Q: What surface of the target does the binder cover? The target is a carrier domain-containing protein from Actinomycetes, and the binder is an antibody Fv.

Target sequence: MTDTPSERPGADQIAAGVTAFLHERVKVTPDPEQDLFAAGLVSSMFAMELVVHLEREHDIVIAGPDLVLDNFRSVRRMTDLVLRLREEPVASGA

Starting design: VH: EVQLVQSGAEVKKPGESLKISCKGSGYTFTDTIIGWVRQMPGKGLEWMGMIYLKKDTSYYSEKFKVQVTISADKSISTAYLQWSSLKASDTAMYYCARDGGSESIVFDYWGQGTLVTVSS VL: DIVMTQTPLSLSVTPGQPASISCRSSQSEDESAAGNLLHWYLQKPGQSPQLLIYELSNRASGVPDRFSGSGSGTDFTLKISRVEAEDVGVYYCMQDELVYSTFGQGTKVEIK

A: It covers a largely helical, hydrophobic patch with a few polar residues. The heavy chain lies over target M45, M48 and E49, the light chain reaches target F37 and the stretch from L67 to F72, and both meet target S44. Numbering is sequential along each chain. The structures and the direction of each binding change are computed, with no measurement to confirm them. Each step is compared with the working design, the best so far.

Q: Does heavy Y52R with light A34S improve binding?

A: No, predicted binding is worse. In CDR-H2, heavy Y52 rests against target M45, M48 and E49 and hydrogen-bonds to that glutamate, while light A34 in CDR-L1 only grazes target F37 and A38. The variant cannot be placed reliably. Losing the ring may be the cost, but neither substitution is isolated.

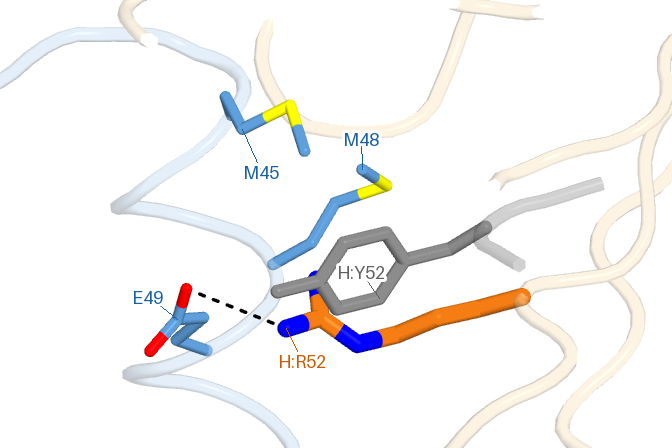
Heavy Y52R, with the old side chain gray, the new one orange, and target M45, M48 and E49 blue. Only one of the repeated predictions is pictured each time, with dashes for its possible hydrogen bonds; the text goes by what most predictions agree on, which may be fewer bonds.

Q: Were the binder to carry heavy G100D, how would it fare?

A: Likely on par with the working design. Neither glycine nor aspartate at this CDR-H3 position keeps hold of the target, so the added charge appears to have no partner.

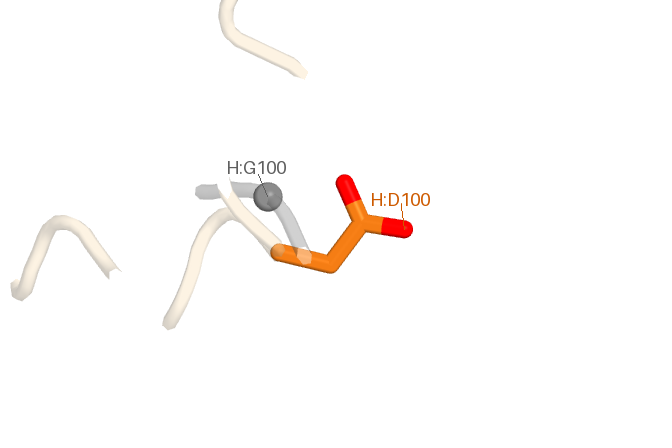
Heavy G100D, with the old binder laid onto the new pose and no target residue close enough to draw.

Q: Weaker or stronger: the binder with heavy Y52L?

A: Neither, by prediction. Leucine keeps the contacts with target M45 and M48 but gives up E49, hydrogen bond included, while heavy I105 gains contact with target M48. Covering the methionines may matter more here than the hydrogen bond.

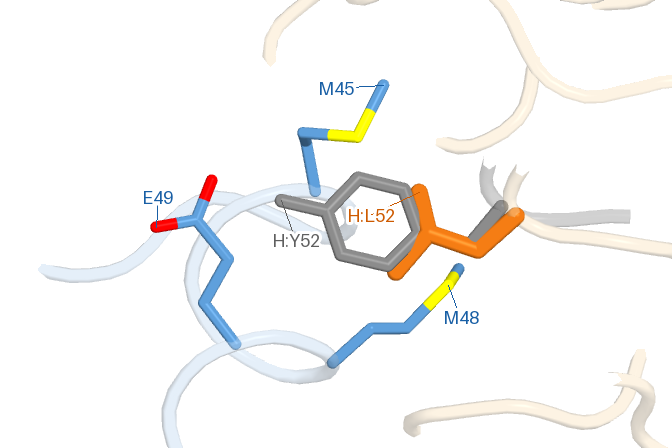
Heavy Y52L beside target M45, M48 and E49.

Q: Will heavy Y52L plus light A34L let the binder engage more strongly?

A: No, about as strongly in the model. Heavy L52 again covers target M45 and M48. The larger side chain at light 34 now settles against target F37, A38 and L69, but the added contact brings no evident benefit.

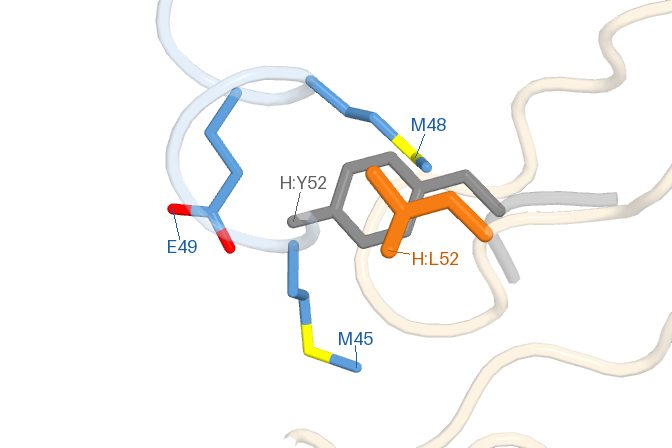
Heavy Y52L with target M45, M48 and E49.

Q: If we introduce heavy I105S and light Y100P, should we expect improvement?

A: No, expect a decline. Heavy I105 in CDR-H3 touches target S44 and makes a backbone hydrogen bond to it, and light Y100 in CDR-L3 leans on target L67. The variant has no dependable pose. Proline removes the aromatic ring and could distort its loop, though this pair alone cannot assign blame.

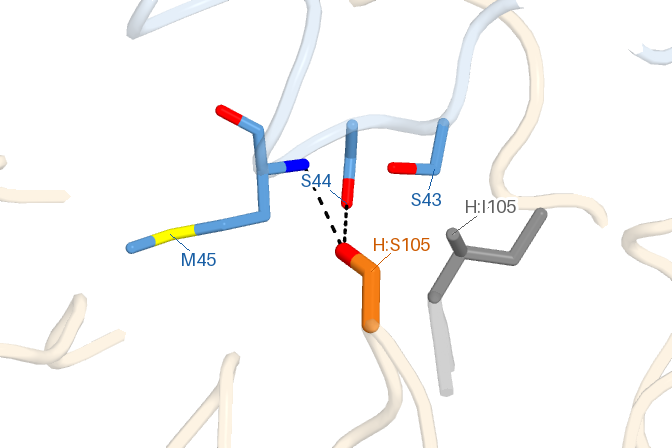
Heavy I105S near target S43, S44 and M45.

Q: Does light L37M with light L98T improve binding?

A: No, it is predicted to make binding worse. Light L37 in CDR-L1 contacts target F37, and light L98 in CDR-L3 nestles among target A47, L67, V68 and F72. The new contacts are uncertain. A short, polar threonine plausibly suits that hydrophobic cluster poorly, but the methionine may contribute too.

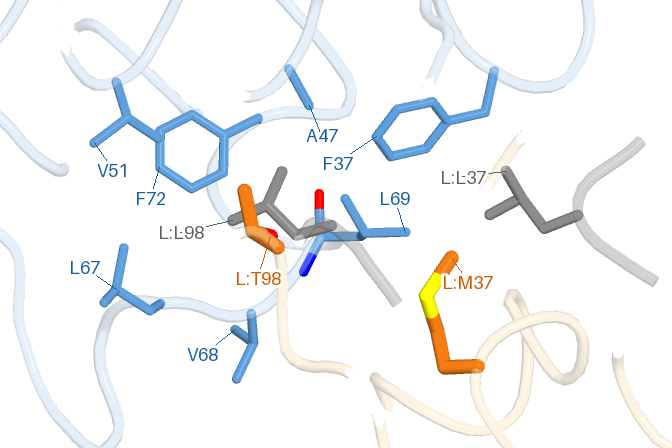
Light L98T and L37M with target F37, A47, L67, V68 and F72.

Q: How would the binder fare with heavy G101V and light V99Y?

A: Likely worse than the working design. Heavy G101 in CDR-H3 just brushes target M45, while light V99 in CDR-L3 sits against target M48 and L67. Both replacements add bulk, so crowding is possible, but there is no trustworthy pose to show it.

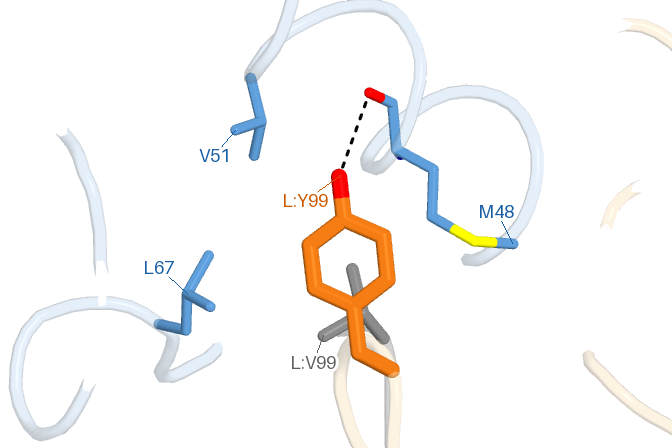
Light V99Y beside target M48, V51 and L67.

Q: Weaker or stronger with heavy G100M?

A: Neither, as computed. Methionine, like glycine, finds no lasting contact. Elsewhere, heavy I33 loses target M45, heavy I105 stops packing against target S44, and light L98 replaces light E97 in packing against target L69, with no clear net effect.

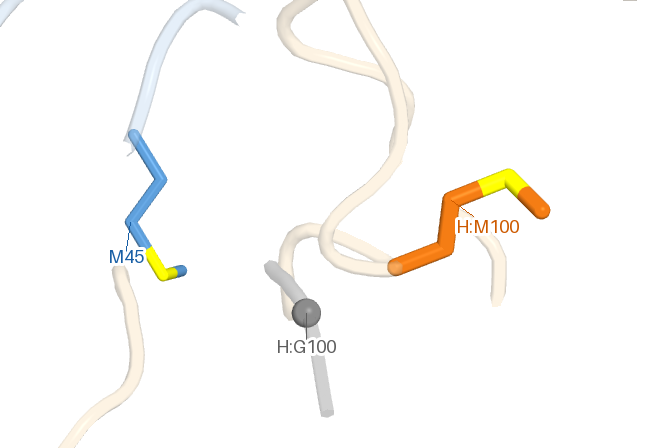
Heavy G100M with target M45.

Q: Will heavy G101D let the binder engage more strongly?

A: No, predicted strength is about the same. The glycine's faint touch on target M45 disappears, and aspartate finds no steady partner, so little seems lost or gained.

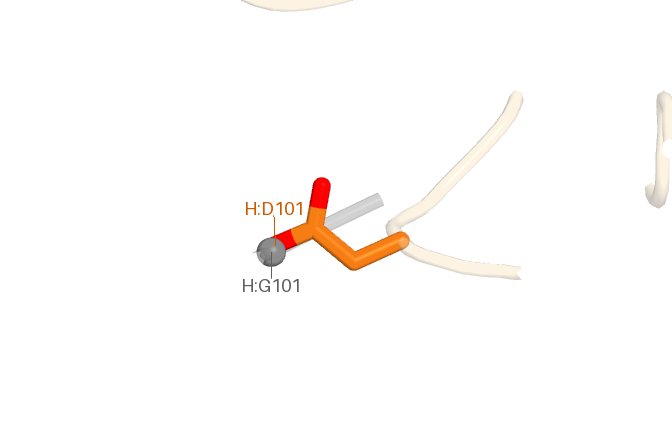
Heavy G101D, with no target residue near enough to draw.

Q: If we introduce light L98M, should the binder improve?

A: No, expect no meaningful change. Methionine keeps leucine's contacts with target A47, L67, V68 and F72 and adds L69. This cluster appears to accept either hydrophobic side chain, as they are similar in size.

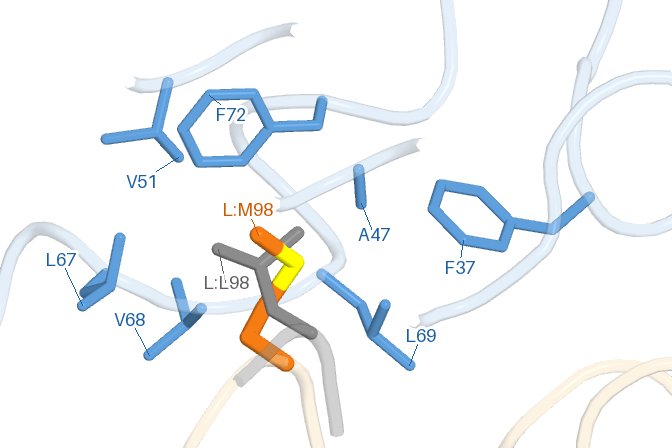
Light L98M among target A47, L67, V68, L69 and F72.

Q: Does heavy D31V improve binding?

A: No, the prediction is roughly neutral. Heavy D31 in CDR-H1 only skims target M45, and valine makes no stable contact. Heavy I105 also loses its packing against target S44, at no apparent cost.

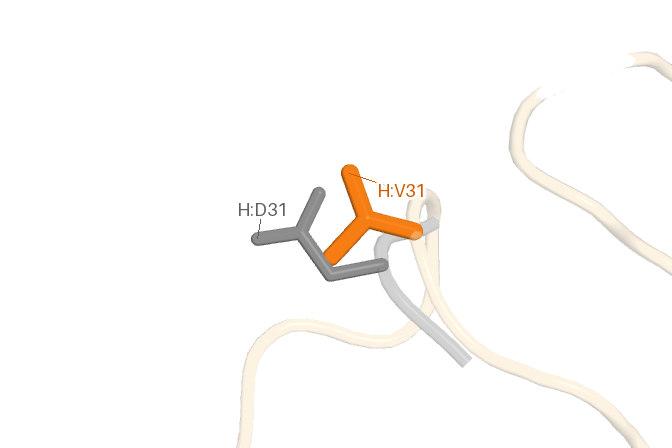
Heavy D31V, with the old binder overlaid on the new pose and no target residue within drawing range.

Q: Were it to carry heavy D31I instead, how would it fare?

A: Likely on par. Isoleucine skims target M45 just as aspartate does, suggesting that this position is too peripheral to reward a hydrophobic side chain. The working design is still the starting sequence.

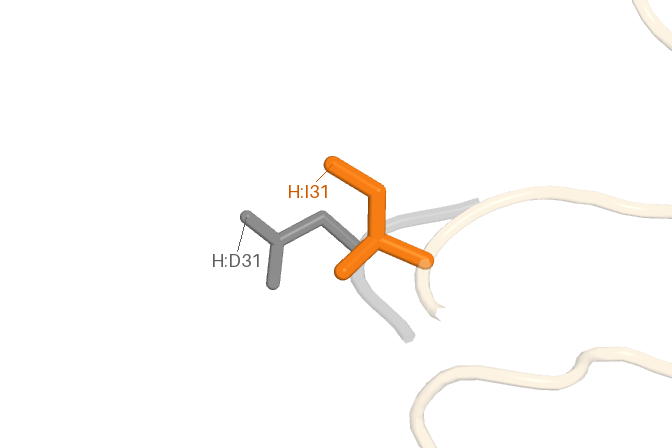
Heavy D31I, with no target residue close enough to show.

Q: Weaker or stronger: heavy I105S alone?

A: Stronger, by prediction, and it enters the working design. The backbone hydrogen bond to target S44 goes, but serine fits against both target S43 and S44. A small polar residue may suit these serines better than isoleucine does. This also points to light Y100P as the likely liability in the earlier pair.

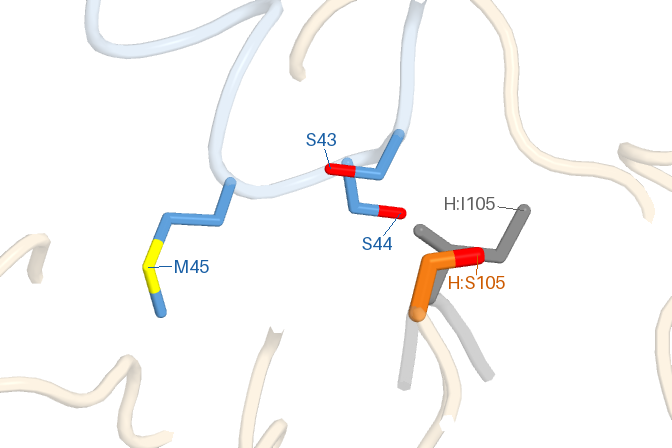
Heavy I105S beside target S43, S44 and M45.

Q: Will light V99R let the binder engage more strongly?

A: No, less strongly in the model. Arginine keeps target L67 but loses M48. Heavy S105 also leaves target S43 and S44, although light L37 gains target L69. A long, charged side chain probably fits badly on this hydrophobic surface, so valine stays.

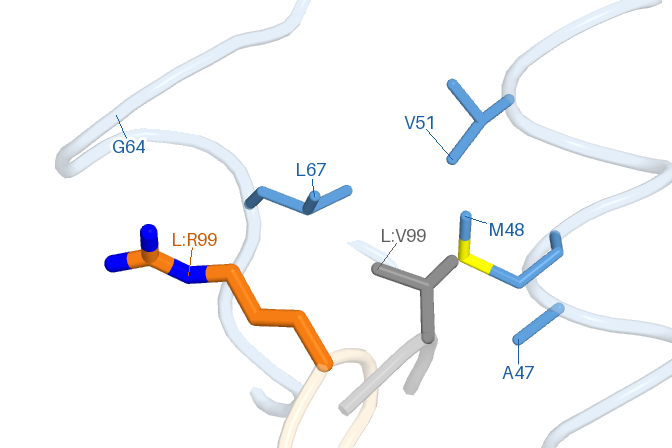
Light V99R with target A47, M48, V51, G64 and L67.

Q: If we introduce heavy D99N and light E31D, should we expect improvement?

A: Yes, improvement is expected, and both are carried forward. Heavy 99 in CDR-H3 loses its charge but still only grazes target S44 and M45. In CDR-L1, light E31 hardly reaches target R73, whereas aspartate forms a salt bridge with it, despite lying near the like-charged target D35. Light A33 also gains contact with target A38. The salt bridge is a plausible cause, but the two substitutions are not separated.

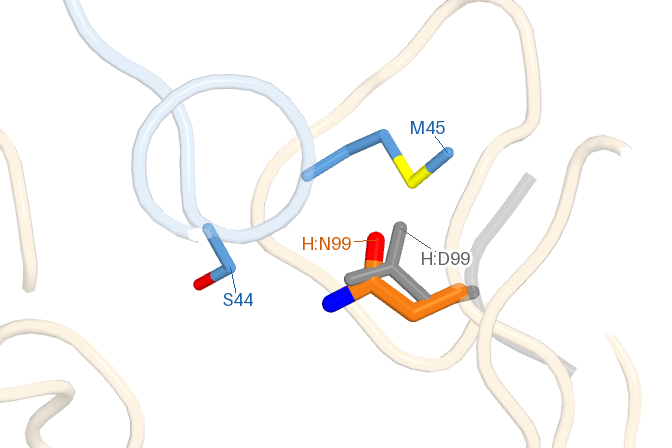
Heavy D99N near target S44 and M45.

Q: Does light A33V improve binding?

A: No, computed binding is worse, so alanine stays. Either residue at this CDR-L1 position lies against target F37 and A38. With valine, however, light D31 loses both its salt bridge to target R73 and its closeness to target D35, and heavy S105 loses target S43. The branched side chain may nudge the loop out of position.

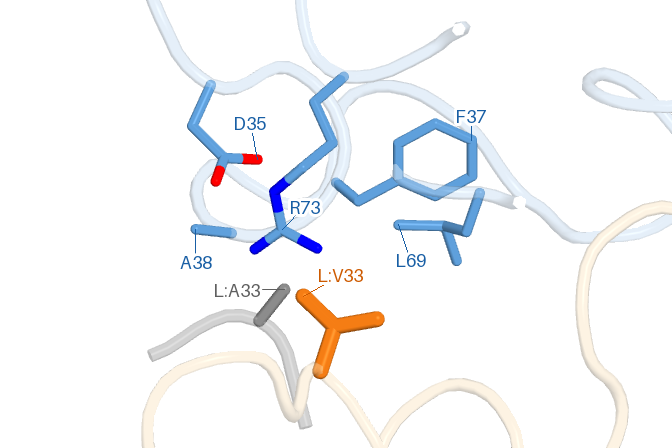
Light A33V with target D35, F37, A38, L69 and R73.

Q: Were the binder to carry heavy L53V, heavy K55Y and light A34L, how would it fare?

A: Likely better, and all three join the working design. In CDR-H2, heavy K55 touches target V52 and R56, bringing positive charges together. Tyrosine keeps those contacts without the repulsion and adds target E49. Heavy Y52 leaves target V52 and recovers its packing and hydrogen bond with target E49, while light E97 regains its hydrogen bond to the backbone of target L69.

Heavy 53, also in CDR-H2, and light 34 have no persistent contact before or after. That makes heavy K55Y the easiest to explain, though indirect help from the others cannot be excluded.

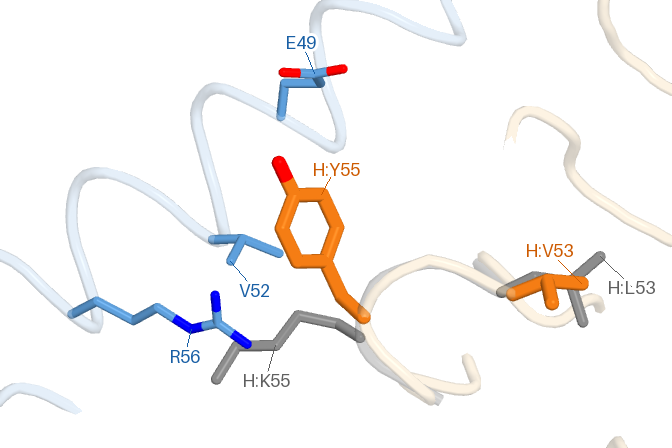
Heavy K55Y and L53V with target E49, V52 and R56.

Q: Weaker or stronger with heavy G101P, heavy S102L and light A33V?

A: Weaker, as predicted, so none is kept. Neither CDR-H3 position has a steady contact beforehand. Heavy P101 now brushes target M45, and heavy L102 meets target M45 and F46 and makes a backbone hydrogen bond to target S43. Light V33 still touches target F37 and A38, but light N36 and E97 lose their hydrogen bonds to the target backbone at A38 and L69, respectively, and light D31 moves away from target D35. Light A33V is a reasonable suspect, since it also fares worse alone.

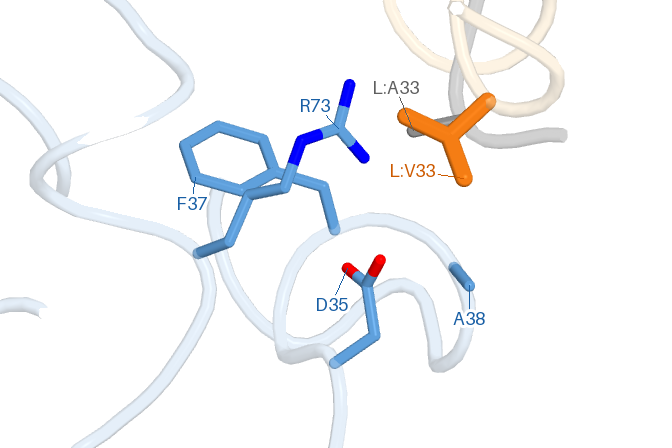
Light A33V beside target D35, F37, A38 and R73.

Q: Which design comes out best overall?

A: The one carrying heavy L53V, K55Y, D99N and I105S with light E31D and A34L. It is predicted to be far better than the start, with moderate confidence in its modelled interface.

Final design: VH: EVQLVQSGAEVKKPGESLKISCKGSGYTFTDTIIGWVRQMPGKGLEWMGMIYVKYDTSYYSEKFKVQVTISADKSISTAYLQWSSLKASDTAMYYCARNGGSESSVFDYWGQGTLVTVSS VL: DIVMTQTPLSLSVTPGQPASISCRSSQSEDDSALGNLLHWYLQKPGQSPQLLIYELSNRASGVPDRFSGSGSGTDFTLKISRVEAEDVGVYYCMQDELVYSTFGQGTKVEIK

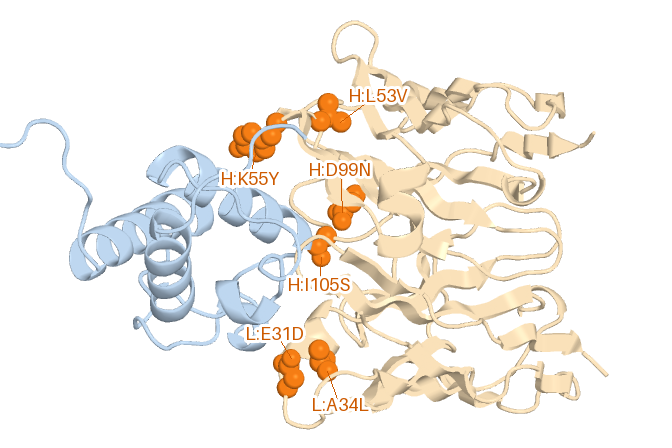
The whole final complex, with the target pale blue, the binder pale orange, and side chains that differ from the start as orange spheres.

Q: What does this target want from a binder?

A: The predictions favor hydrophobic cover at the center. Heavy I33 and Y52 cover target M45 and M48, with heavy M50, heavy Y59 and light V99 also on M48. Light L98 sits among target V51, L67, V68 and F72, and light A33 and L37 meet target F37. Leucine is tolerated at heavy 52, as is methionine at light 98. Around this core, light D96 hydrogen-bonds to target S44, and light N36 and E97 to the target backbone.

They also favor a small polar serine at heavy 105, the only gain isolated to one substitution. Aspartate at light 31 facing target R73 and an uncharged aromatic at heavy 55 beside target R56 each belong to a favored combination.

They argue against arginine at light 99 and valine at light 33. Less directly, from combinations, they caution against arginine at heavy 52, threonine at light 98, tyrosine at light 99 and proline at light 100. Substitutions at the peripheral heavy 31 and 100 bring no predicted gain, and extra contacts elsewhere are no guarantee of one.